# Fitting a minibinder to an anti-sigma factor antagonist

The surface to be covered is mostly helical: a hydrophobic patch with serine and threonine at one edge and a lysine-rich rim at the other. It belongs to an anti-sigma factor antagonist from Fibrobacterota, and a 93-residue minibinder meets it with its second and third helices.

Target sequence: MNENPEILTIEQIENYPAARLLRFVGDLDSTNAEATSNRILALLNDNVKTLVADFAKLRYINSTGLGALLFVNKKVKEIGGVFKVANGNENVLEIIEIIGADQLLEIYASLEDALRTLN

Starting binder: PSPKGEKKRKRLEKLRLKKEKLFEKAFAEYEANKELNPDALIAKIFILLLNIIEYLYQMAIYMDEEGKKKAAKAIKYWRKVLIDFFDELVANN

Co-folded model of the target and the binder:
């Protein structure tokens, strides 16, 4: 058990091998945005093109963190995939809306809603 | 508007203007190299655009109603720049 909890945990989604569940924990900001985006992009290939970001435990995101995620979204779209975001808290959703990124991201109120779109 | 709020607004304005200058430089490089732009440059431009919009929003908290209207216009402008940039990148695939 390491002493620093990971910002991102990556899981497979049962019965959908082309997708990965990205569980965010804590804060996404300038201290970890580049490393986090690189980990996410390393998942993408011919067989993995669907990403579902679960923000249930994401406490905070700033413009640097969100900018990194928009770049991830752009790279996913380039290979014909989709990047979905779920479970944002009120503060996170406010930042996304203020910036206008809600026009660029697929946002779902719950993880269940986002996962339903995979079927 | 308090003197402490005005000091915060002026600090945020300085930061926003710095980000705008960095954006102008990065975007000029992007415009020059469109089909060969490295991922790092594209990510930087996204981050700078979002930084500018965030600072404008934070500045508006400390403004009167006329200032808030001007900030809203600036935010609308920078959102359009962001959306157009994203759409151009996607369309070029």
């Amino acid at each position: 058990m390491n002493e620093n909890p990971e910002i991102l945990t990556i899981e497979q989604i049962e019965n959908y091998p082309a997708a990965r569940l990205l569980r965010f924990v804590g804060d996404l900001d300038s201290t970890n945005a580049e490393a986090t985006s690189n980990r996410i992009l390393a998942l993408l290939n011919d067989n993995v093109k669907t990403l579902v970001a679960d923000f249930a435990k994401l406490r905070y995101i700033n413009s640097t963190g969100l900018g990194a995620l928009l770049f991830v979204n752009k790279k996913v779209k380039e290979i014909g995939g989709v990047f979905k975001v779920a479970n944002g808290n009120e503060n996170v959703l406010e930042i996304i809306e203020i910036i206008g990124a809600d026009q660029l991201l697929e946002i779902y109120a719950s993880l269940e809603d986002a996962l339903r779109t995979l079927n | 508007p308090s003197p402490k709020g005005e000091k915060k607004r002026k600090r945020l304005e300085k930061l926003r203007l710095k980000k705008e200058k960095l954006f102008e430089k990065a975007f000029a490089e992007y415009e020059a190299n469109k089909e060969l732009n490295p991922d790092a440059l594209i990510a930087k431009i996204f981050i700078l655009l979002l930084n500018i919009i965030e600072y404008l929003y934070q500045m508006a908290i400390y403004m009167d109603e006329e200032g808030k209207k001007k900030a809203a216009k600036a935010i609308k402008y920078w959102r359009k720049v962001l959306i157009d940039f994203f759409d151009e990148l996607v369309a070029n695939n």

Every structure here is predicted, and every effect comes from comparing computed interfaces, with nothing measured. Each mutant is made from the best design so far, called the template, and judged against it. All mutations are in the binder.

## The hydrophobic patch and its borders

Problem: What does I47M do in helix 2?

Solution: It underperforms in silico. Isoleucine lies against the target's T64 and G67, while methionine keeps only T64. A side chain branched near the backbone may fit here better than a long, flexible one.

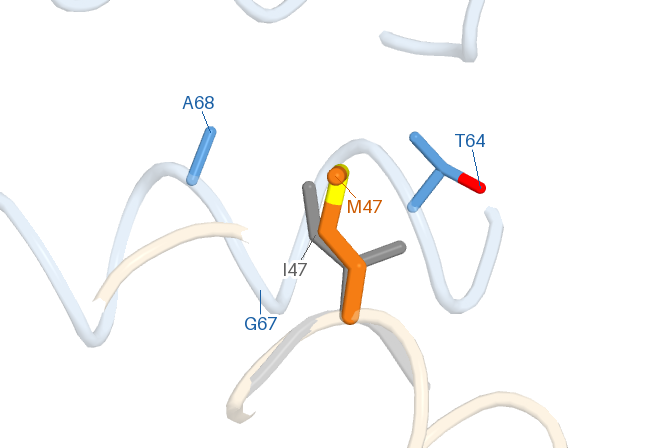
I47M, with the old side chain gray, the new one orange and target T64, G67 and A68 blue. Each close-up shows one of several predicted models, with close polar atoms joined by dashes; the description keeps to bonds found in a majority of the models.

Problem: How does L89V fare in helix 3?

Solution: It far outperforms the template in silico and replaces it. Both residues touch target K74, but binder D39 gains a salt bridge to that lysine, and binder N37 gains hydrogen bonds to target K74 and E78. The shorter valine may let these polar partners settle together.

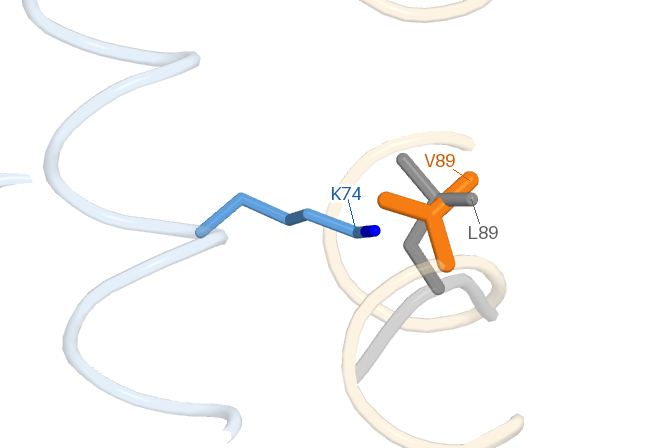
L89V beside target K74.

Problem: What follows from D39W in helix 2?

Solution: It is expected to hurt greatly. Aspartate touches target F71 and forms salt bridges with K74 and K75, whereas the mutant cannot be placed reliably. Lost charge and added bulk are both plausible causes.

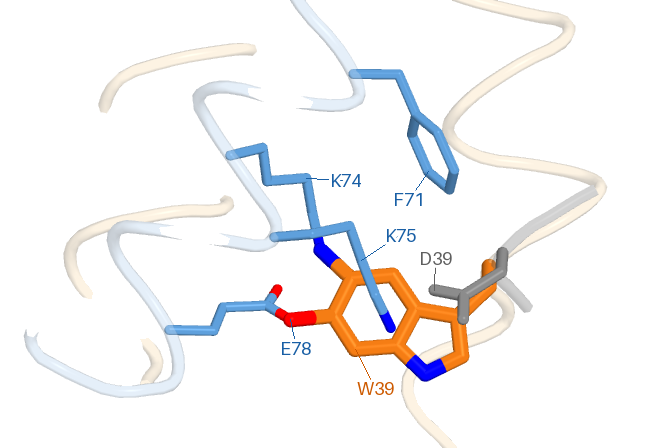
D39W with target F71, K74, K75 and E78.

Problem: What about F46D + I83L, one in each helix?

Solution: The pair underperforms badly in silico. Aspartate pairs with target K74 but gives up the ring's contacts with G67, L70 and F71, and binder N37 and D39 lose their bonds to K74. L83 keeps target L104 and adds Q103. A charge on the hydrophobic patch is the likelier cause, though neither mutation is tested alone.

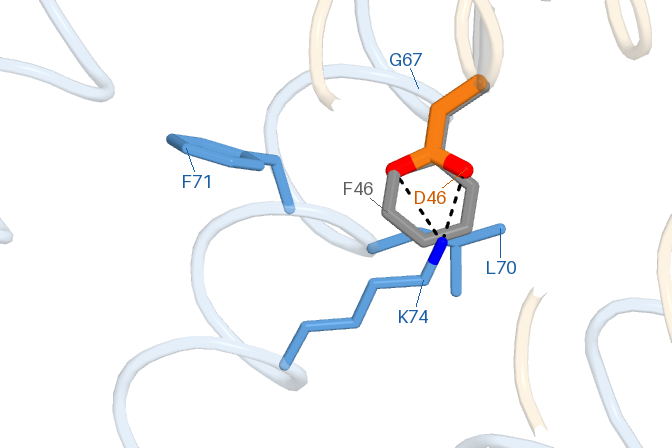
F46D with target G67, L70, F71 and K74.

Problem: How does E54H affect helix 2?

Solution: This mutation is expected to hurt. Glutamate hydrogen-bonds to target S63, which histidine only grazes, and binder N51 loses its bond to target T64. The serine's hydroxyl probably prefers a carboxylate partner.

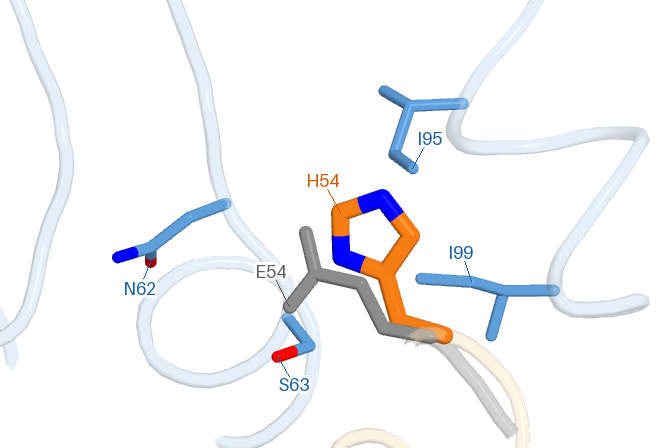
E54H near target S63, I95 and I99.

Problem: What comes of F46L + Y57A, both in helix 2?

Solution: This mutant outperforms in silico and becomes the template. Leucine still covers target L70 and F71 but leaves G67 and K74, while alanine only brushes target I98, where tyrosine rests. Binder N37 also loses its hydrogen bonds. These losses do not explain the gain, and neither mutation can be credited alone.

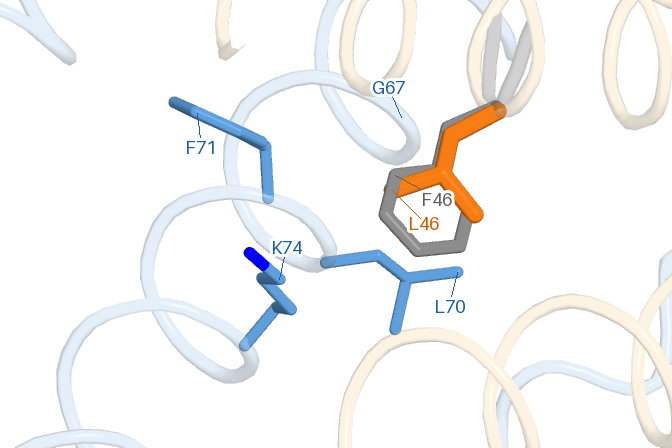
F46L with target G67, L70, F71 and K74.

## Around target S63 and I99

Problem: What is the effect of L50F in helix 2?

Solution: In silico, it underperforms by a wide margin. Phenylalanine keeps leucine's contacts with target S63, L66, L70 and I99 and adds G67 and A101. Touching more need not mean fitting better, and the rigid ring may crowd the interface.

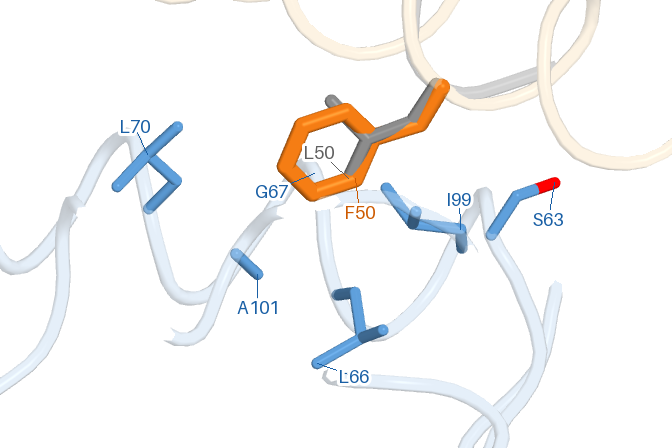
L50F among target S63, L66, G67, L70, I99 and A101.

Problem: How does I47T + R79H compare?

Solution: It comes out about level in silico, so the template stays. Threonine, branched like isoleucine, keeps target T64 but loses G67. In helix 3, arginine hydrogen-bonds to the target backbone at E97 and I98, and histidine does so at I98 and I99, perhaps filling the same role.

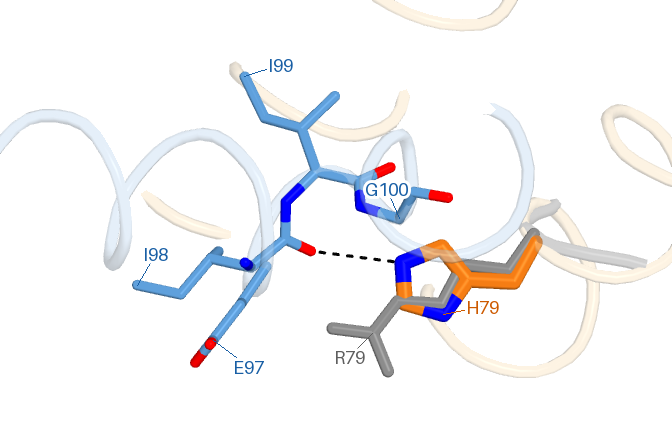
R79H with target E97, I98, I99 and G100.

Problem: And R79M + N93I?

Solution: Together they are expected to hurt severely. Methionine cannot make arginine's hydrogen bonds and touches only target G100. At the binder's tail, isoleucine loses asparagine's contact with target E78. The missing backbone bonds may matter most, but the two effects are not separated.

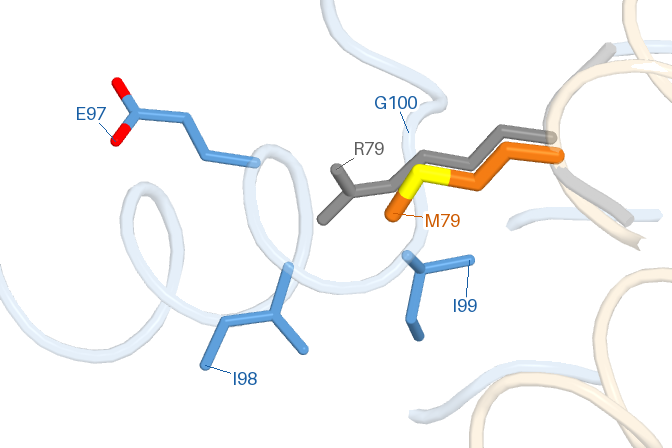
R79M with target E97, I98, I99 and G100.

Problem: What is the effect of L50A in helix 2?

Solution: It outperforms in silico and is carried forward. Alanine keeps target S63 and I99 while releasing L66 and L70. Binder I47 now reaches target A68, and binder N37 regains its bonds to target K74 and E78. A small residue may let the helix seat more snugly, which also fits the phenylalanine result.

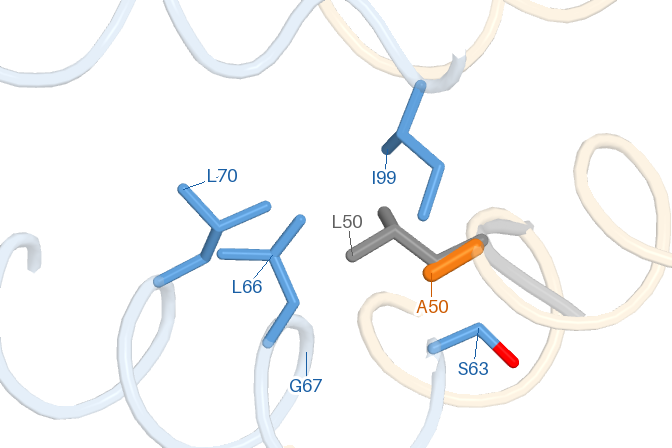
L50A among target S63, L66, L70 and I99.

Problem: What does E54D do?

Solution: Little change is expected, and glutamate stays. Aspartate retains a hydrogen bond to target S63, though it loses the bond to that residue's backbone and the contact with I95. The carboxylate seems to matter more than its reach.

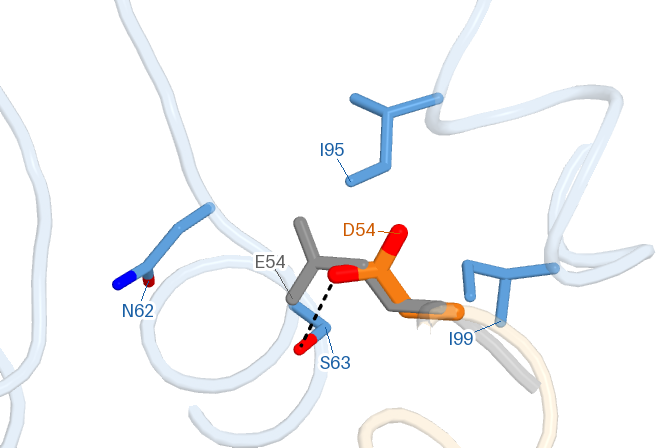
E54D near target S63, I95 and I99.

Problem: How does A57I fare?

Solution: It roughly ties in silico and is not kept. Isoleucine rests on target I98, which alanine hardly reaches, but binder A50, I53 and E54 lose contacts with target I99, I98 and I95, respectively. Gain and losses may cancel.

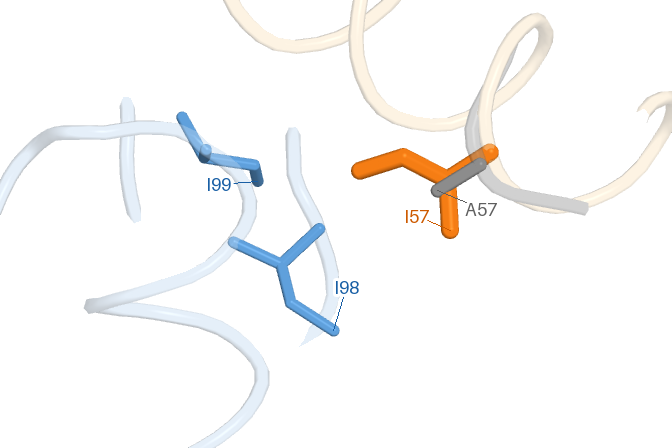
A57I beside target I98 and I99.

## The charged rim and target F71

Problem: What happens with F86Y in helix 3?

Solution: The prediction hardly moves, so phenylalanine remains. Tyrosine adds hydrogen bonds to target N73 and the backbone of K74, keeps L104 and loses K77. The new bonds may only repay the cost of drawing a hydroxyl out of water.

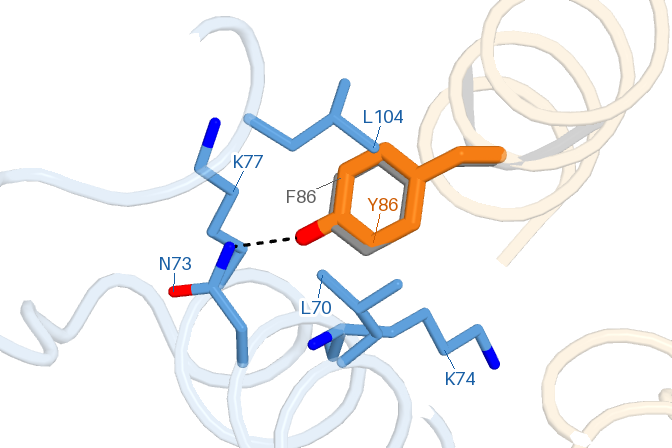
F86Y with target N73, K74, K77 and L104.

Problem: What about N37G, in the loop before helix 2?

Solution: It is about neutral in silico and is left aside. Glycine gives up asparagine's hydrogen bonds to target K74 and E78. Those bonds accompany earlier gains, yet they appear dispensable here.

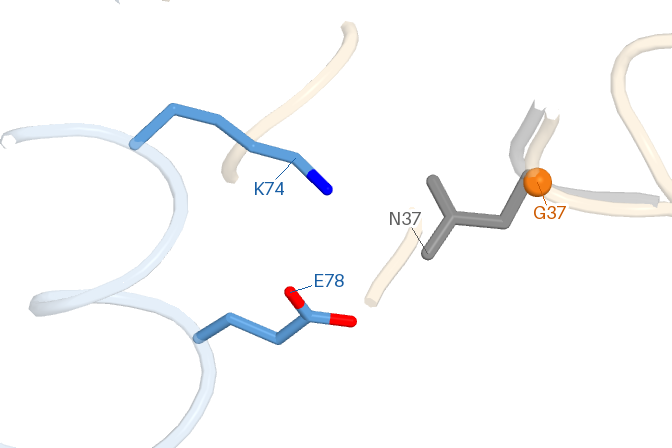
N37G near target K74 and E78.

Problem: What comes of D39W + I83Q?

Solution: This mutant underperforms heavily in silico. In the template, D39 pairs with target K74 and K75, and I83 touches target Q103 and L104. The mutant has no dependable placement to compare. Since D39W alone does the same to an earlier template, it probably suffices, leaving the effect of I83Q unknown.

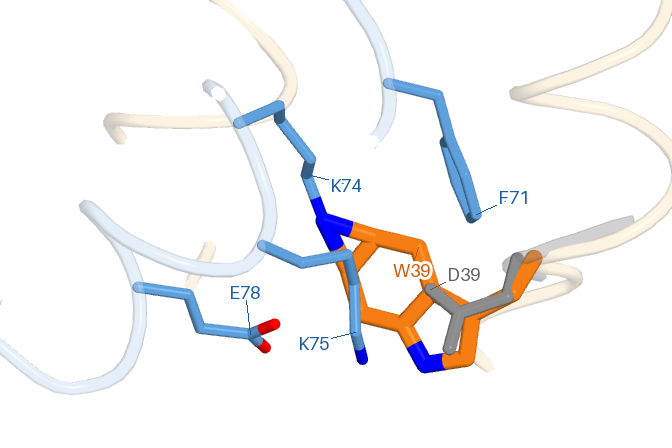
D39W with target F71, K74, K75 and E78.

Problem: How does V89I compare?

Solution: It performs much like the template in silico, and valine stays. Both touch target K74, although binder V90 loses its contact there. Unlike leucine, both branch next to the backbone, so shape may count for more than size.

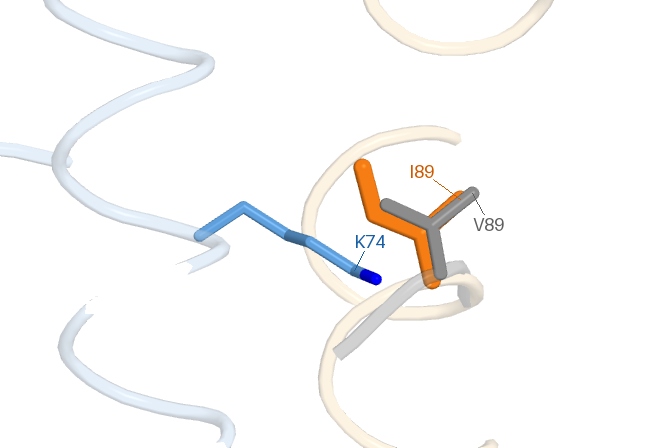
V89I beside target K74.

Problem: What does N93H do at the tail?

Solution: It is expected neither to help nor to hurt, and is not adopted. Histidine only skims target E78, which asparagine lies against, suggesting that this terminal contact contributes little.

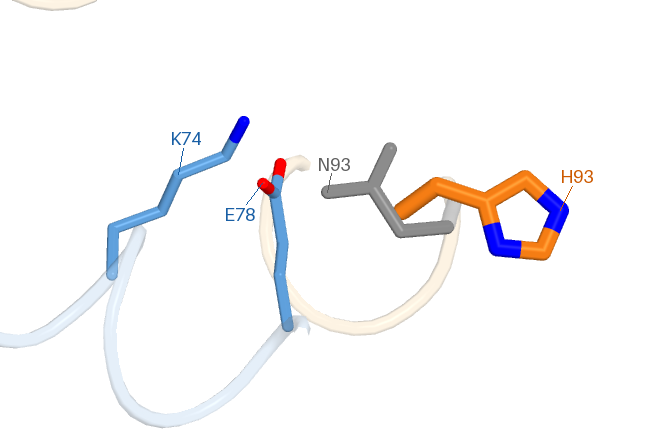
N93H near target K74 and E78.

Problem: What follows from A43L + N93D?

Solution: The computed result is about even, leaving the template unchanged. In helix 2, leucine keeps alanine's contact with target F71 and adds E34 and A68. Aspartate forms a salt bridge with target K74 but sits near the negative E78, so repulsion may offset attraction.

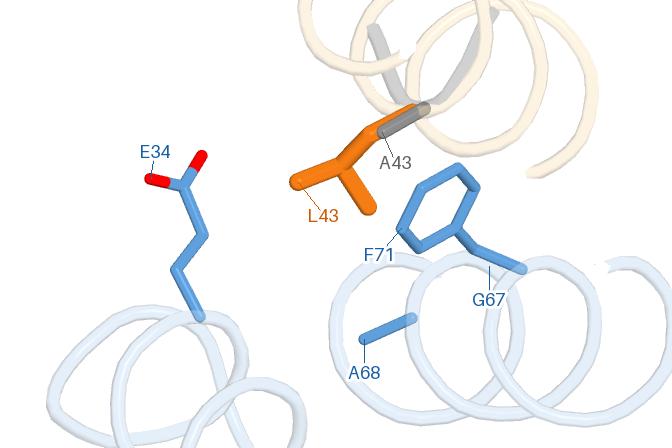
A43L with target E34, A68 and F71.

Problem: How does A43K fare?

Solution: It roughly matches the template in silico and is not kept. Lysine still touches target F71 and adds a salt bridge to E34, while binder I47 loses target A68. Surface salt bridges often add little, because water competes for both charges.

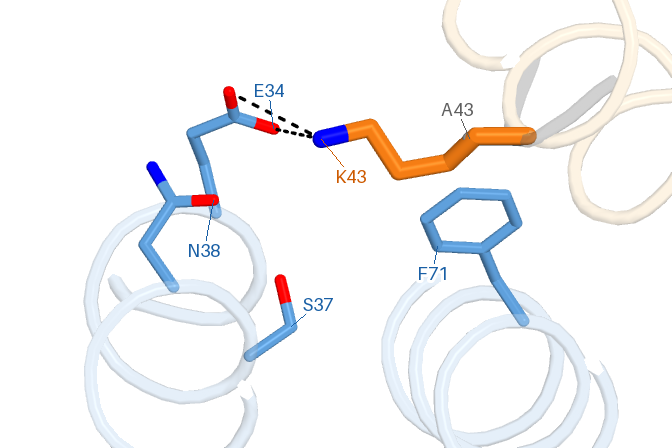
A43K with target E34 and F71.

## The whole interface

The best design carries F46L + L50A + Y57A + L89V. It far outperforms the starting binder in silico, and its interface is predicted with confidence.

Final binder: PSPKGEKKRKRLEKLRLKKEKLFEKAFAEYEANKELNPDALIAKILILLANIIEYLAQMAIYMDEEGKKKAAKAIKYWRKVLIDFFDEVVANN

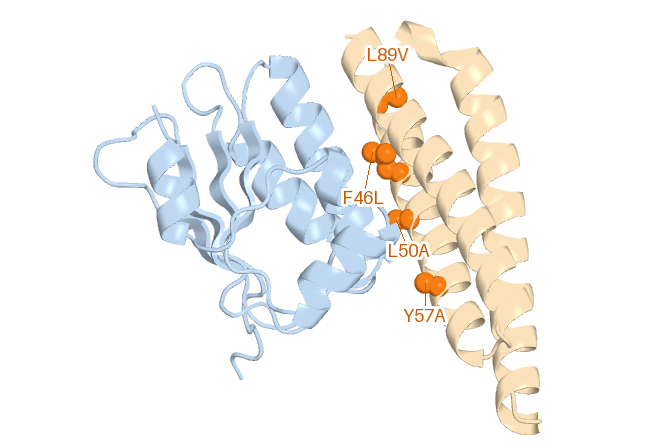
The final complex, with the target pale blue, the binder pale orange and side chains that differ from the start as orange spheres.

The predictions favor a hydrophobic center of modest bulk. Binder position 46 suits a nonpolar residue such as leucine over target L70 and F71, position 50 suits alanine, and positions 47 and 89 suit side chains branched near the backbone. An aromatic ring at binder position 86 spans target K74 and L104.

Around that center, they favor polar anchors: aspartate at 39 for target K74 and K75, a carboxylate at 54 for target S63, and probably a hydrogen-bond donor at 79 for the target backbone near I98. Binder positions 37, 43, 57 and 93 tolerate some variety.

The changes to avoid, as modelled, are tryptophan at 39, methionine at 47, phenylalanine at 50, histidine at 54 and leucine at 89. Paired mutations also argue, less directly, against aspartate at 46 and methionine at 79.